# Mutations at the interface between a nanobody and a VapC family toxin

The starting design was a 115-residue nanobody (VHH) modelled against a VapC family toxin from a type II toxin-antitoxin system of Eubacteriales. All structures and changes in binding described here were computed, not measured.

Target sequence: MCLDNNIEIVTSTITVEEYLVFPYASGRMEFADNFKRFIAYINIQVIEIDCEIAEQAAKIRGKFKHFKAMDSLQIAEAKVSKCDMFFTNDKQLKQEKELPCMTMDDL

Starting nanobody: QVQLQESGGGLVQAGGSLRLSCAASGSSLDILAATWYRQAPGKQREWVATMFKKGKEQYASSVEGRFTLSRDNAKNTVYLQMNSLKPEDTAVYYCNLLGYSSAYWGQGTQVTVSS

Numbering is sequential along each chain, not by an antibody scheme. The nanobody's CDR2 covered the target's C-terminal region, where F52 lay against target M85, M102 and D106, while K54 and Q58 hydrogen-bonded to the backbone of target D106 and C101, respectively. In the framework, W47 rested on the target's K97–P100 loop, and R45 and E64 formed salt bridges with target D84 and K97. CDR3 reached target I7, I9 and F38.

Each step mutated the working design, meaning the best design up to that point, and was compared with it.

## CDR2 and the tip of CDR3

Step 1 examined F52N, and the prediction was a large reduction in binding. The phenylalanine had lain against two target methionines, a surface poorly suited to a small polar amide. The variant could not be placed reliably, so lost hydrophobic packing was only an inferred cause.

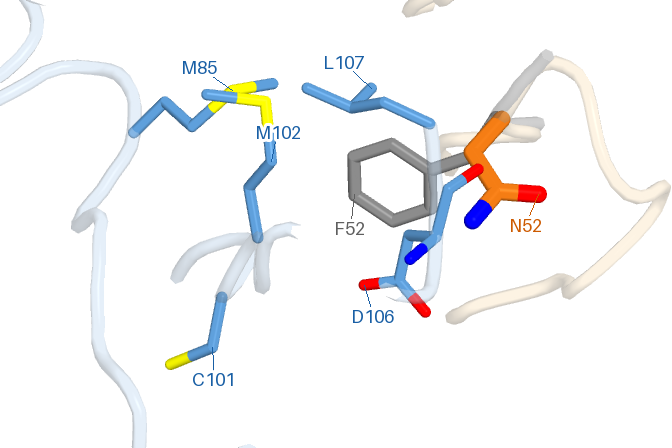
F52N laid onto the earlier pose near target M85, M102 and D106, with the old side chain gray, the new one orange and target residues blue. In every panel, a dashed line is a polar contact in that particular model; the description keeps to bonds found in a majority of the models.

In step 2, the K56R+Y100P variant gained predicted strength and became the working design. Binder K56 had only grazed target D106. R56 formed a salt bridge with it and hydrogen-bonded to the backbone of target K94 and C101, despite lying against the like-charged K94. Binder position 100 exchanged packing on target F38 for marginal contact with Y41 and I42. Binder Q58 also gained hydrogen bonds to the backbone of target E96 and L99, and packed against target P100. Arginine's several hydrogen-bond donors offered a plausible explanation, but neither mutation was tested alone.

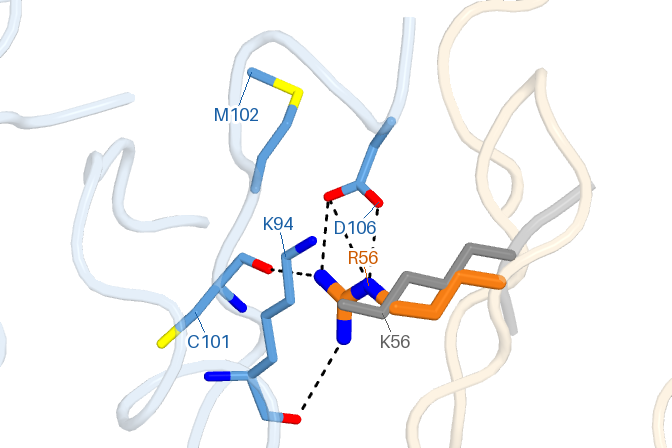
K56R with target K94, C101, M102 and D106.

Step 3 evaluated F52Y+K53R, which neither helped nor hurt predicted binding. Binder Y52 stayed against target M102 and D106, lost M85 and added a hydrogen bond to the C101 backbone. Binder R53 rested on target L107 as the lysine had. Like other neutral changes, these were not retained.

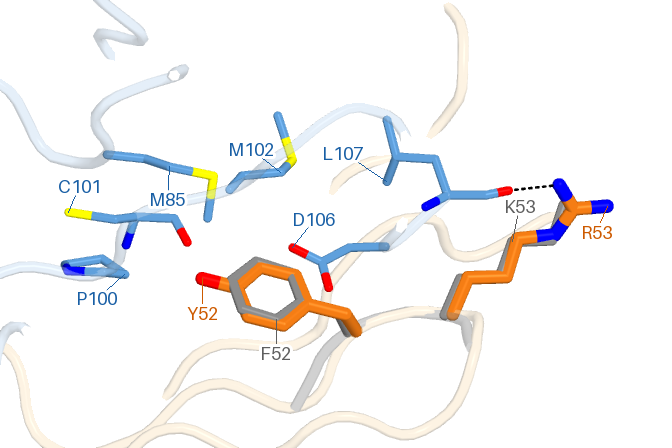
F52Y+K53R with target M85, C101, M102, D106 and L107.

For F52Y+Y59L, in step 4, the prediction was essentially unchanged binding. The tyrosine at 52 repeated its contacts, again suggesting that either aromatic ring served. Binder Y59 had merely brushed target E96 and K97, and leucine still brushed K97.

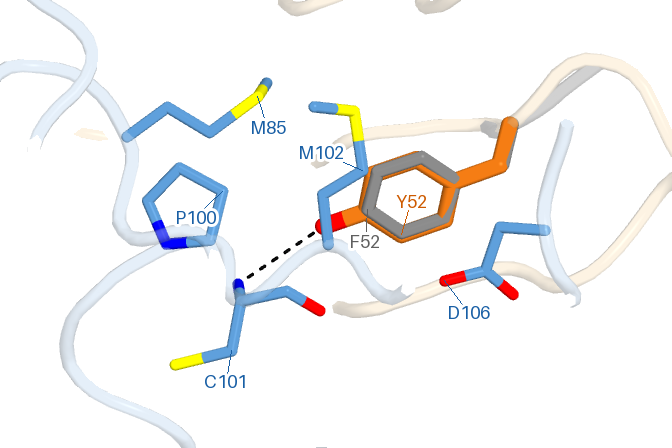
F52Y with target M85, P100, C101, M102 and D106.

In step 5, the modelled interaction of R56W+A103Y was far weaker than that of the working design. Binder W56 still lay against target K94 but lacked the salt bridge and both hydrogen bonds of arginine. Binder Y103 contacted target I7, as alanine had. Binder Q58 traded its bonds to target E96 and L99 for one to K94, and binder L98 left target I9. Loss of the arginine network was a likely cause, although the bulkier residue at 103 could have contributed.

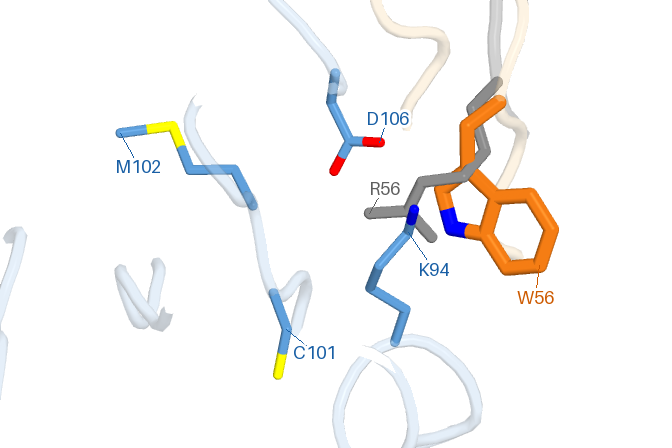
R56W with target K94, C101, M102 and D106.

Step 6 assessed S101T, which had no clear effect on computed binding. Both serine and threonine only skimmed target Y41, so the added methyl group apparently found little to engage.

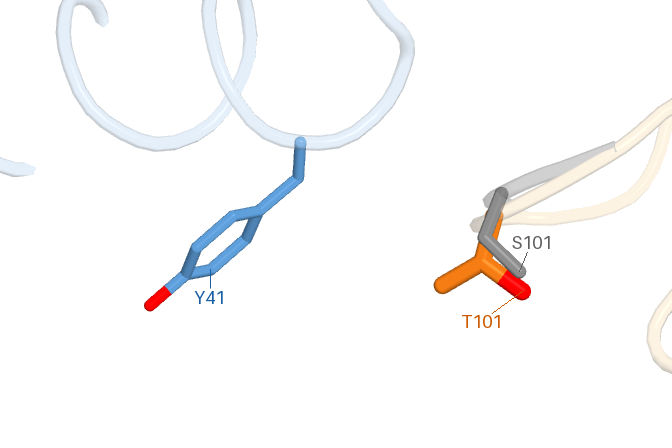
S101T beside target Y41.

## CDR2 and its surroundings

Step 7 examined F52T+Y59L, and predicted binding fell sharply. Binder T52 kept contact with target D106 but reached neither methionine, while binder L59 stayed at the margin of target K97. Neighbouring contacts shifted, with binder K53 leaving target L107 and binder K54 bonding to the backbone of target D105 instead of D106. Because Y59L had been tolerated alongside tyrosine at 52, the small threonine was the probable cause.

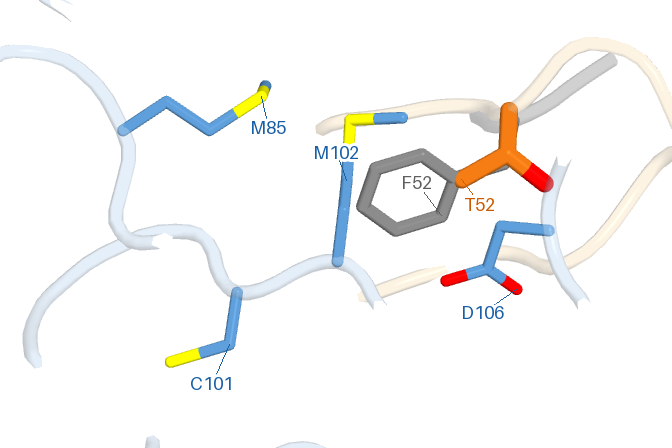
F52T with target M85, C101, M102 and D106.

In step 8, the F52M variant lost predicted strength against the working design. Methionine preserved packing on target M102 and D106 but not M85. Tyrosine had also given up M85 without an evident penalty, so that contact alone did not explain the result. A flexible chain was probably only a partial substitute for a broad, rigid ring.

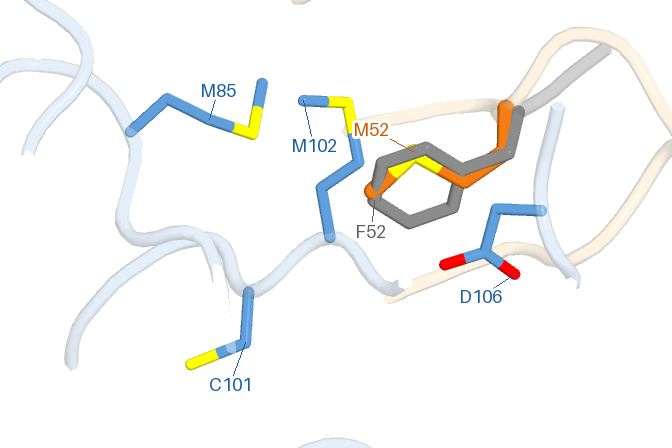
F52M with target M85, C101, M102 and D106.

Binding was evaluated in step 9 for Q58E+S101M, which was predicted to weaken it. Binder Q58 had hydrogen-bonded to the backbone of target E96, L99 and C101, whereas E58 kept only the C101 bond. Glutamine can both donate and accept hydrogen bonds, but a charged carboxylate only accepts, which may have explained the loss. Binder M101 packed more closely on target Y41, while binder K53, K54 and R56 each lost a contact. The two mutations' effects were not separated.

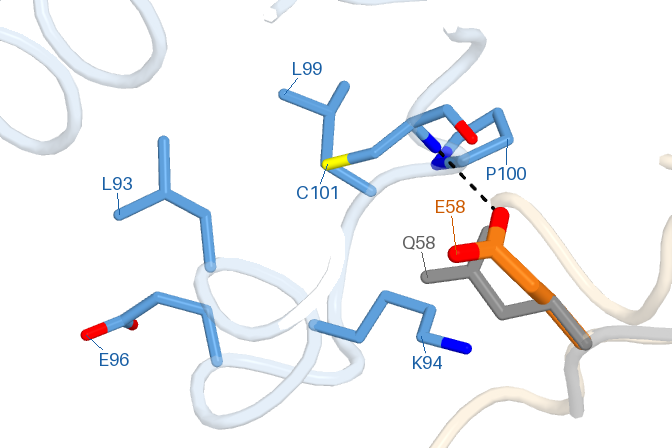
Q58E with target K94, E96, L99, P100 and C101.

Step 10 tested T50L+P100D, and the prediction was reduced binding. Binder L50 turned threonine's slight contact with target M85 and P100 into packing, while binder D100 remained peripheral to target Y41 and I42. However, binder W47 lost target L99, and binder K53 and K54 lost contacts at the target's C-terminus. The larger residue at 50 may have displaced its neighbours, or removing proline may have loosened CDR3.

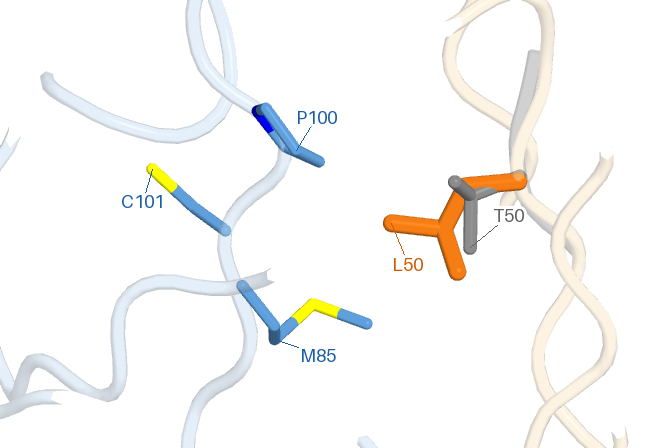
T50L with target M85, P100 and C101.

In step 11, the K54M variant kept roughly the predicted strength of the working design. Methionine lay against target D106 and L107 as lysine had, and the main-chain hydrogen bond with D106 persisted. The positive charge therefore seemed dispensable.

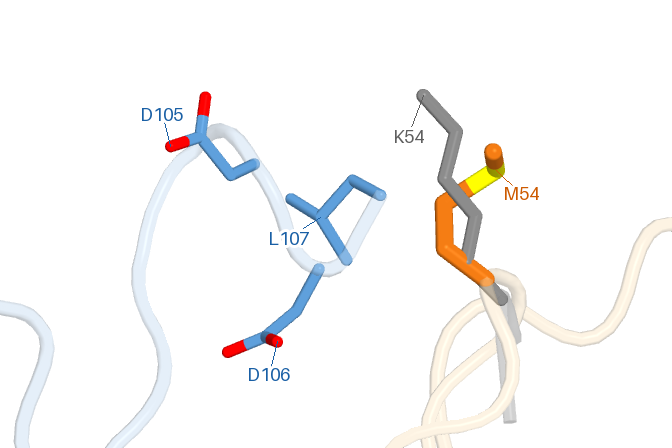
K54M with target D105, D106 and L107.

Step 12 evaluated Y59F, which neither improved nor impaired modelled binding. With or without its hydroxyl, the ring made only glancing contact with target E96 and K97, consistent with a minor role.

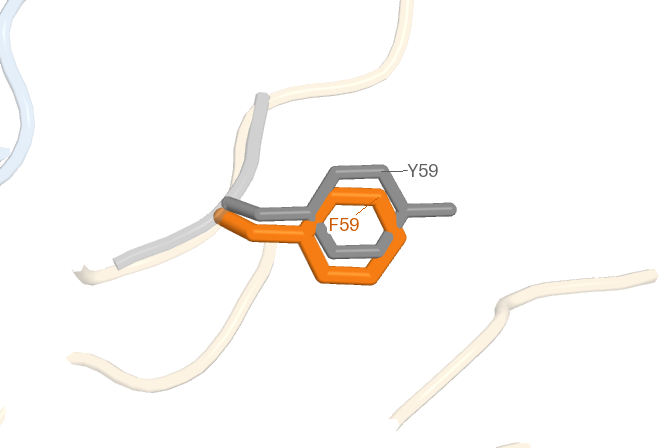
Y59F, with no target residue close enough to be drawn.

## Across the three CDRs

Step 13 examined L32Y+F52S, for which predicted binding was greatly reduced. Binder L32, in CDR1, had been in light contact with target I42 and L107. No reliable pose emerged, leaving the new contacts unknown. The result matched those for other small polar residues at 52, although an effect of L32Y could not be excluded.

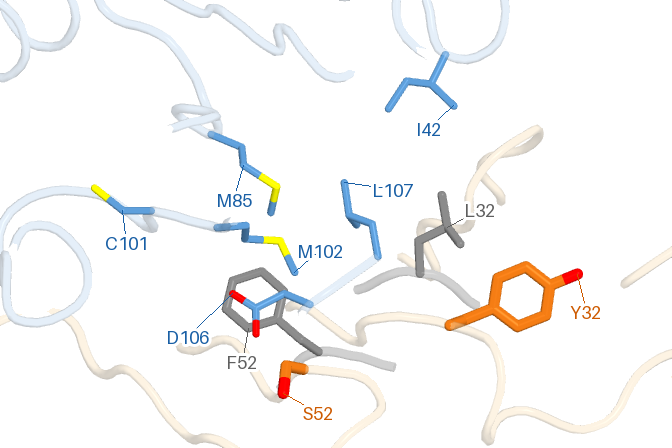
L32Y+F52S with target I42, M85, M102, D106 and L107.

In step 14, the A103S variant gained predicted strength and was carried forward alongside K56R+Y100P. Alanine had simply rested on target I7. Binder S103 hydrogen-bonded to target N6 through both its main chain and its side chain, and also to the backbone of target I7. Binder L98 gained packing on I7, while binder Y37 lost its bond to the target D84 backbone. A small hydroxyl-bearing side chain appeared to suit the polar groups of this target loop.

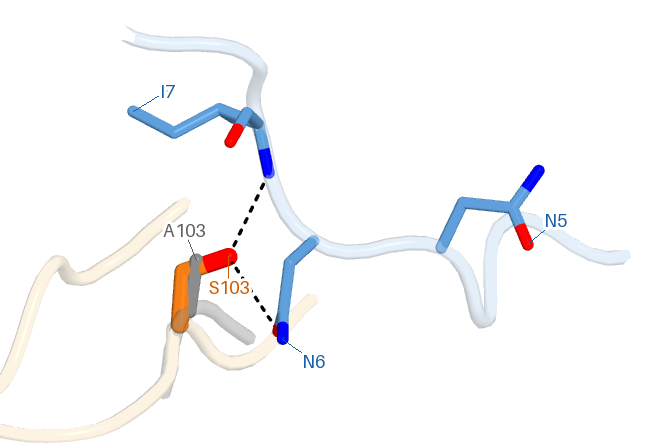
A103S with target N5, N6 and I7.

Step 15 assessed Q58W+S101I, which severely impaired computed binding. The variant had no dependable pose, so contacts could not establish why. Binder S101 had scarcely reached target Y41, whereas binder Q58 had made three hydrogen bonds to the target backbone that a bulky indole was unlikely to reproduce. Q58W was thus the likelier cause, though it was not isolated.

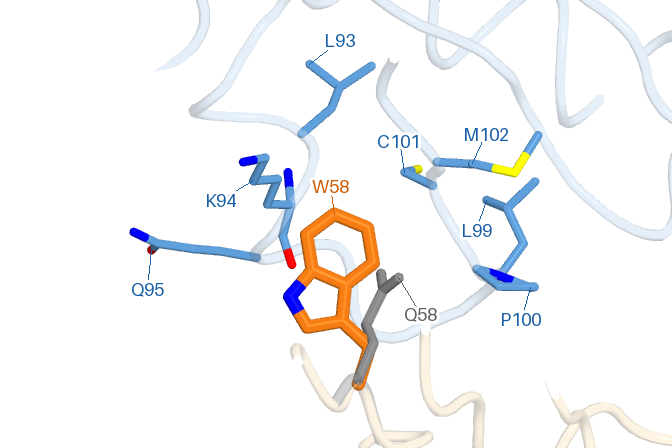
Q58W laid onto the earlier pose near target K94, L99, P100 and C101.

For K53R alone, in step 16, the prediction was no appreciable change in binding. Lysine's packing against target L107 gave way to a hydrogen bond from arginine to that residue's backbone, apparently an even exchange.

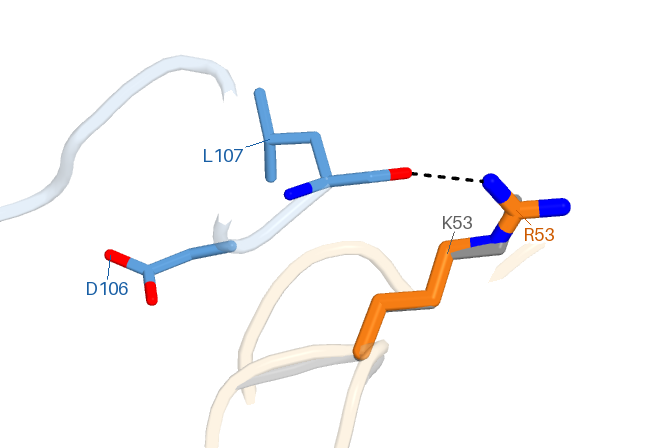
K53R with target D106 and L107.

In step 17, the modelled interaction of N96L was weaker than that of the working design. Leucine packed against target I7, which asparagine had hardly touched, and binder Y37 and W105 gained contacts with target D84 and N5. However, binder L98 lost its packing on I7, and binder S103 lost its bond to the I7 backbone. The new contact seemed to come at the expense of more useful ones.

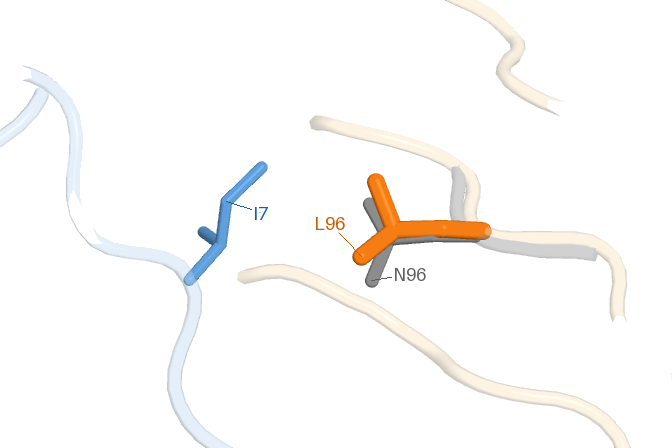
N96L beside target I7.

Binding was evaluated in step 18 for T50F, which was predicted to weaken it greatly. The ring packed against target M85 and P100, which threonine had only grazed, but binder W47 lost target K97 and L99, and binder K53 lost target L107. As with leucine, added bulk at 50 appeared to disturb the surrounding interface.

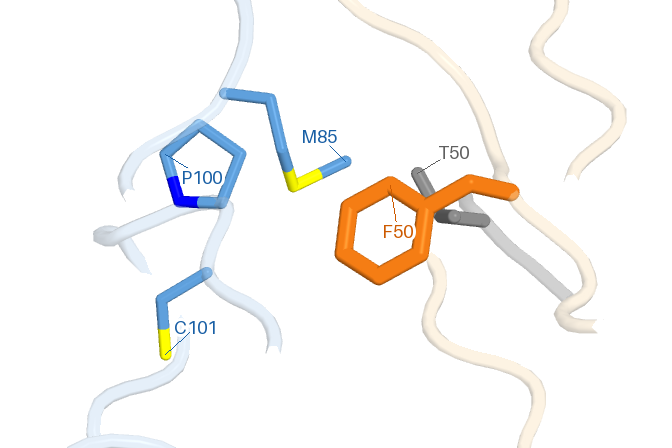
T50F with target M85, P100 and C101.

## The interface as a whole

The best design was K56R+Y100P+A103S. It was predicted to bind far better than the starting design, and its interface was modelled with confidence.

Final nanobody: QVQLQESGGGLVQAGGSLRLSCAASGSSLDILAATWYRQAPGKQREWVATMFKKGREQYASSVEGRFTLSRDNAKNTVYLQMNSLKPEDTAVYYCNLLGPSSSYWGQGTQVTVSS

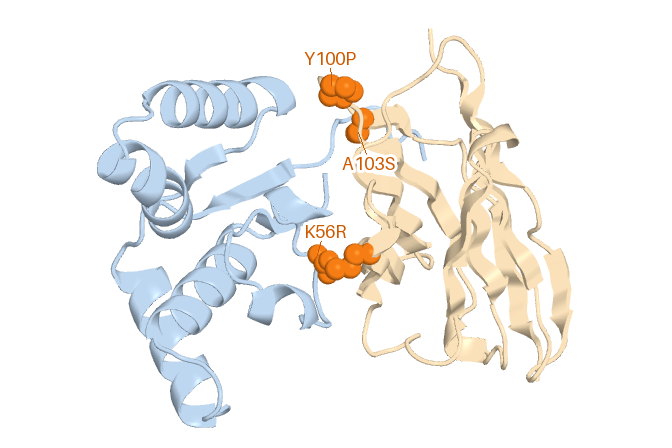
The final complex, with the target pale blue, the binder pale orange and side chains that differ from the start shown as orange spheres.

The predictions favored an aromatic anchor accompanied by hydrogen bonds to the target's loop backbones. Binder position 52 was best served by phenylalanine or tyrosine against target M102 and D106. Arginine at 56 linked target D106 with the K94 and C101 backbone, and glutamine at 58 bonded along the target's E96–C101 loop, although the evidence for both came from paired mutations. Serine at 103 engaged target N6 and I7, and was the only mutation predicted to help on its own. Proline at binder position 100 ended against target Y41, but its separate value remained unknown. Framework residues R45, W47 and E64 held their contacts in the final model and were never varied.

The substitutions tried at binder positions 53, 54 and 59, and threonine at 101, appeared to matter little. The predictions argued against removing the ring at 52, enlarging 50 or placing leucine at 96, and, less directly, against tryptophan at 56 or 58 and glutamate at 58. Added hydrophobic contact was disfavored where it cost neighbouring residues their packing or hydrogen bonds.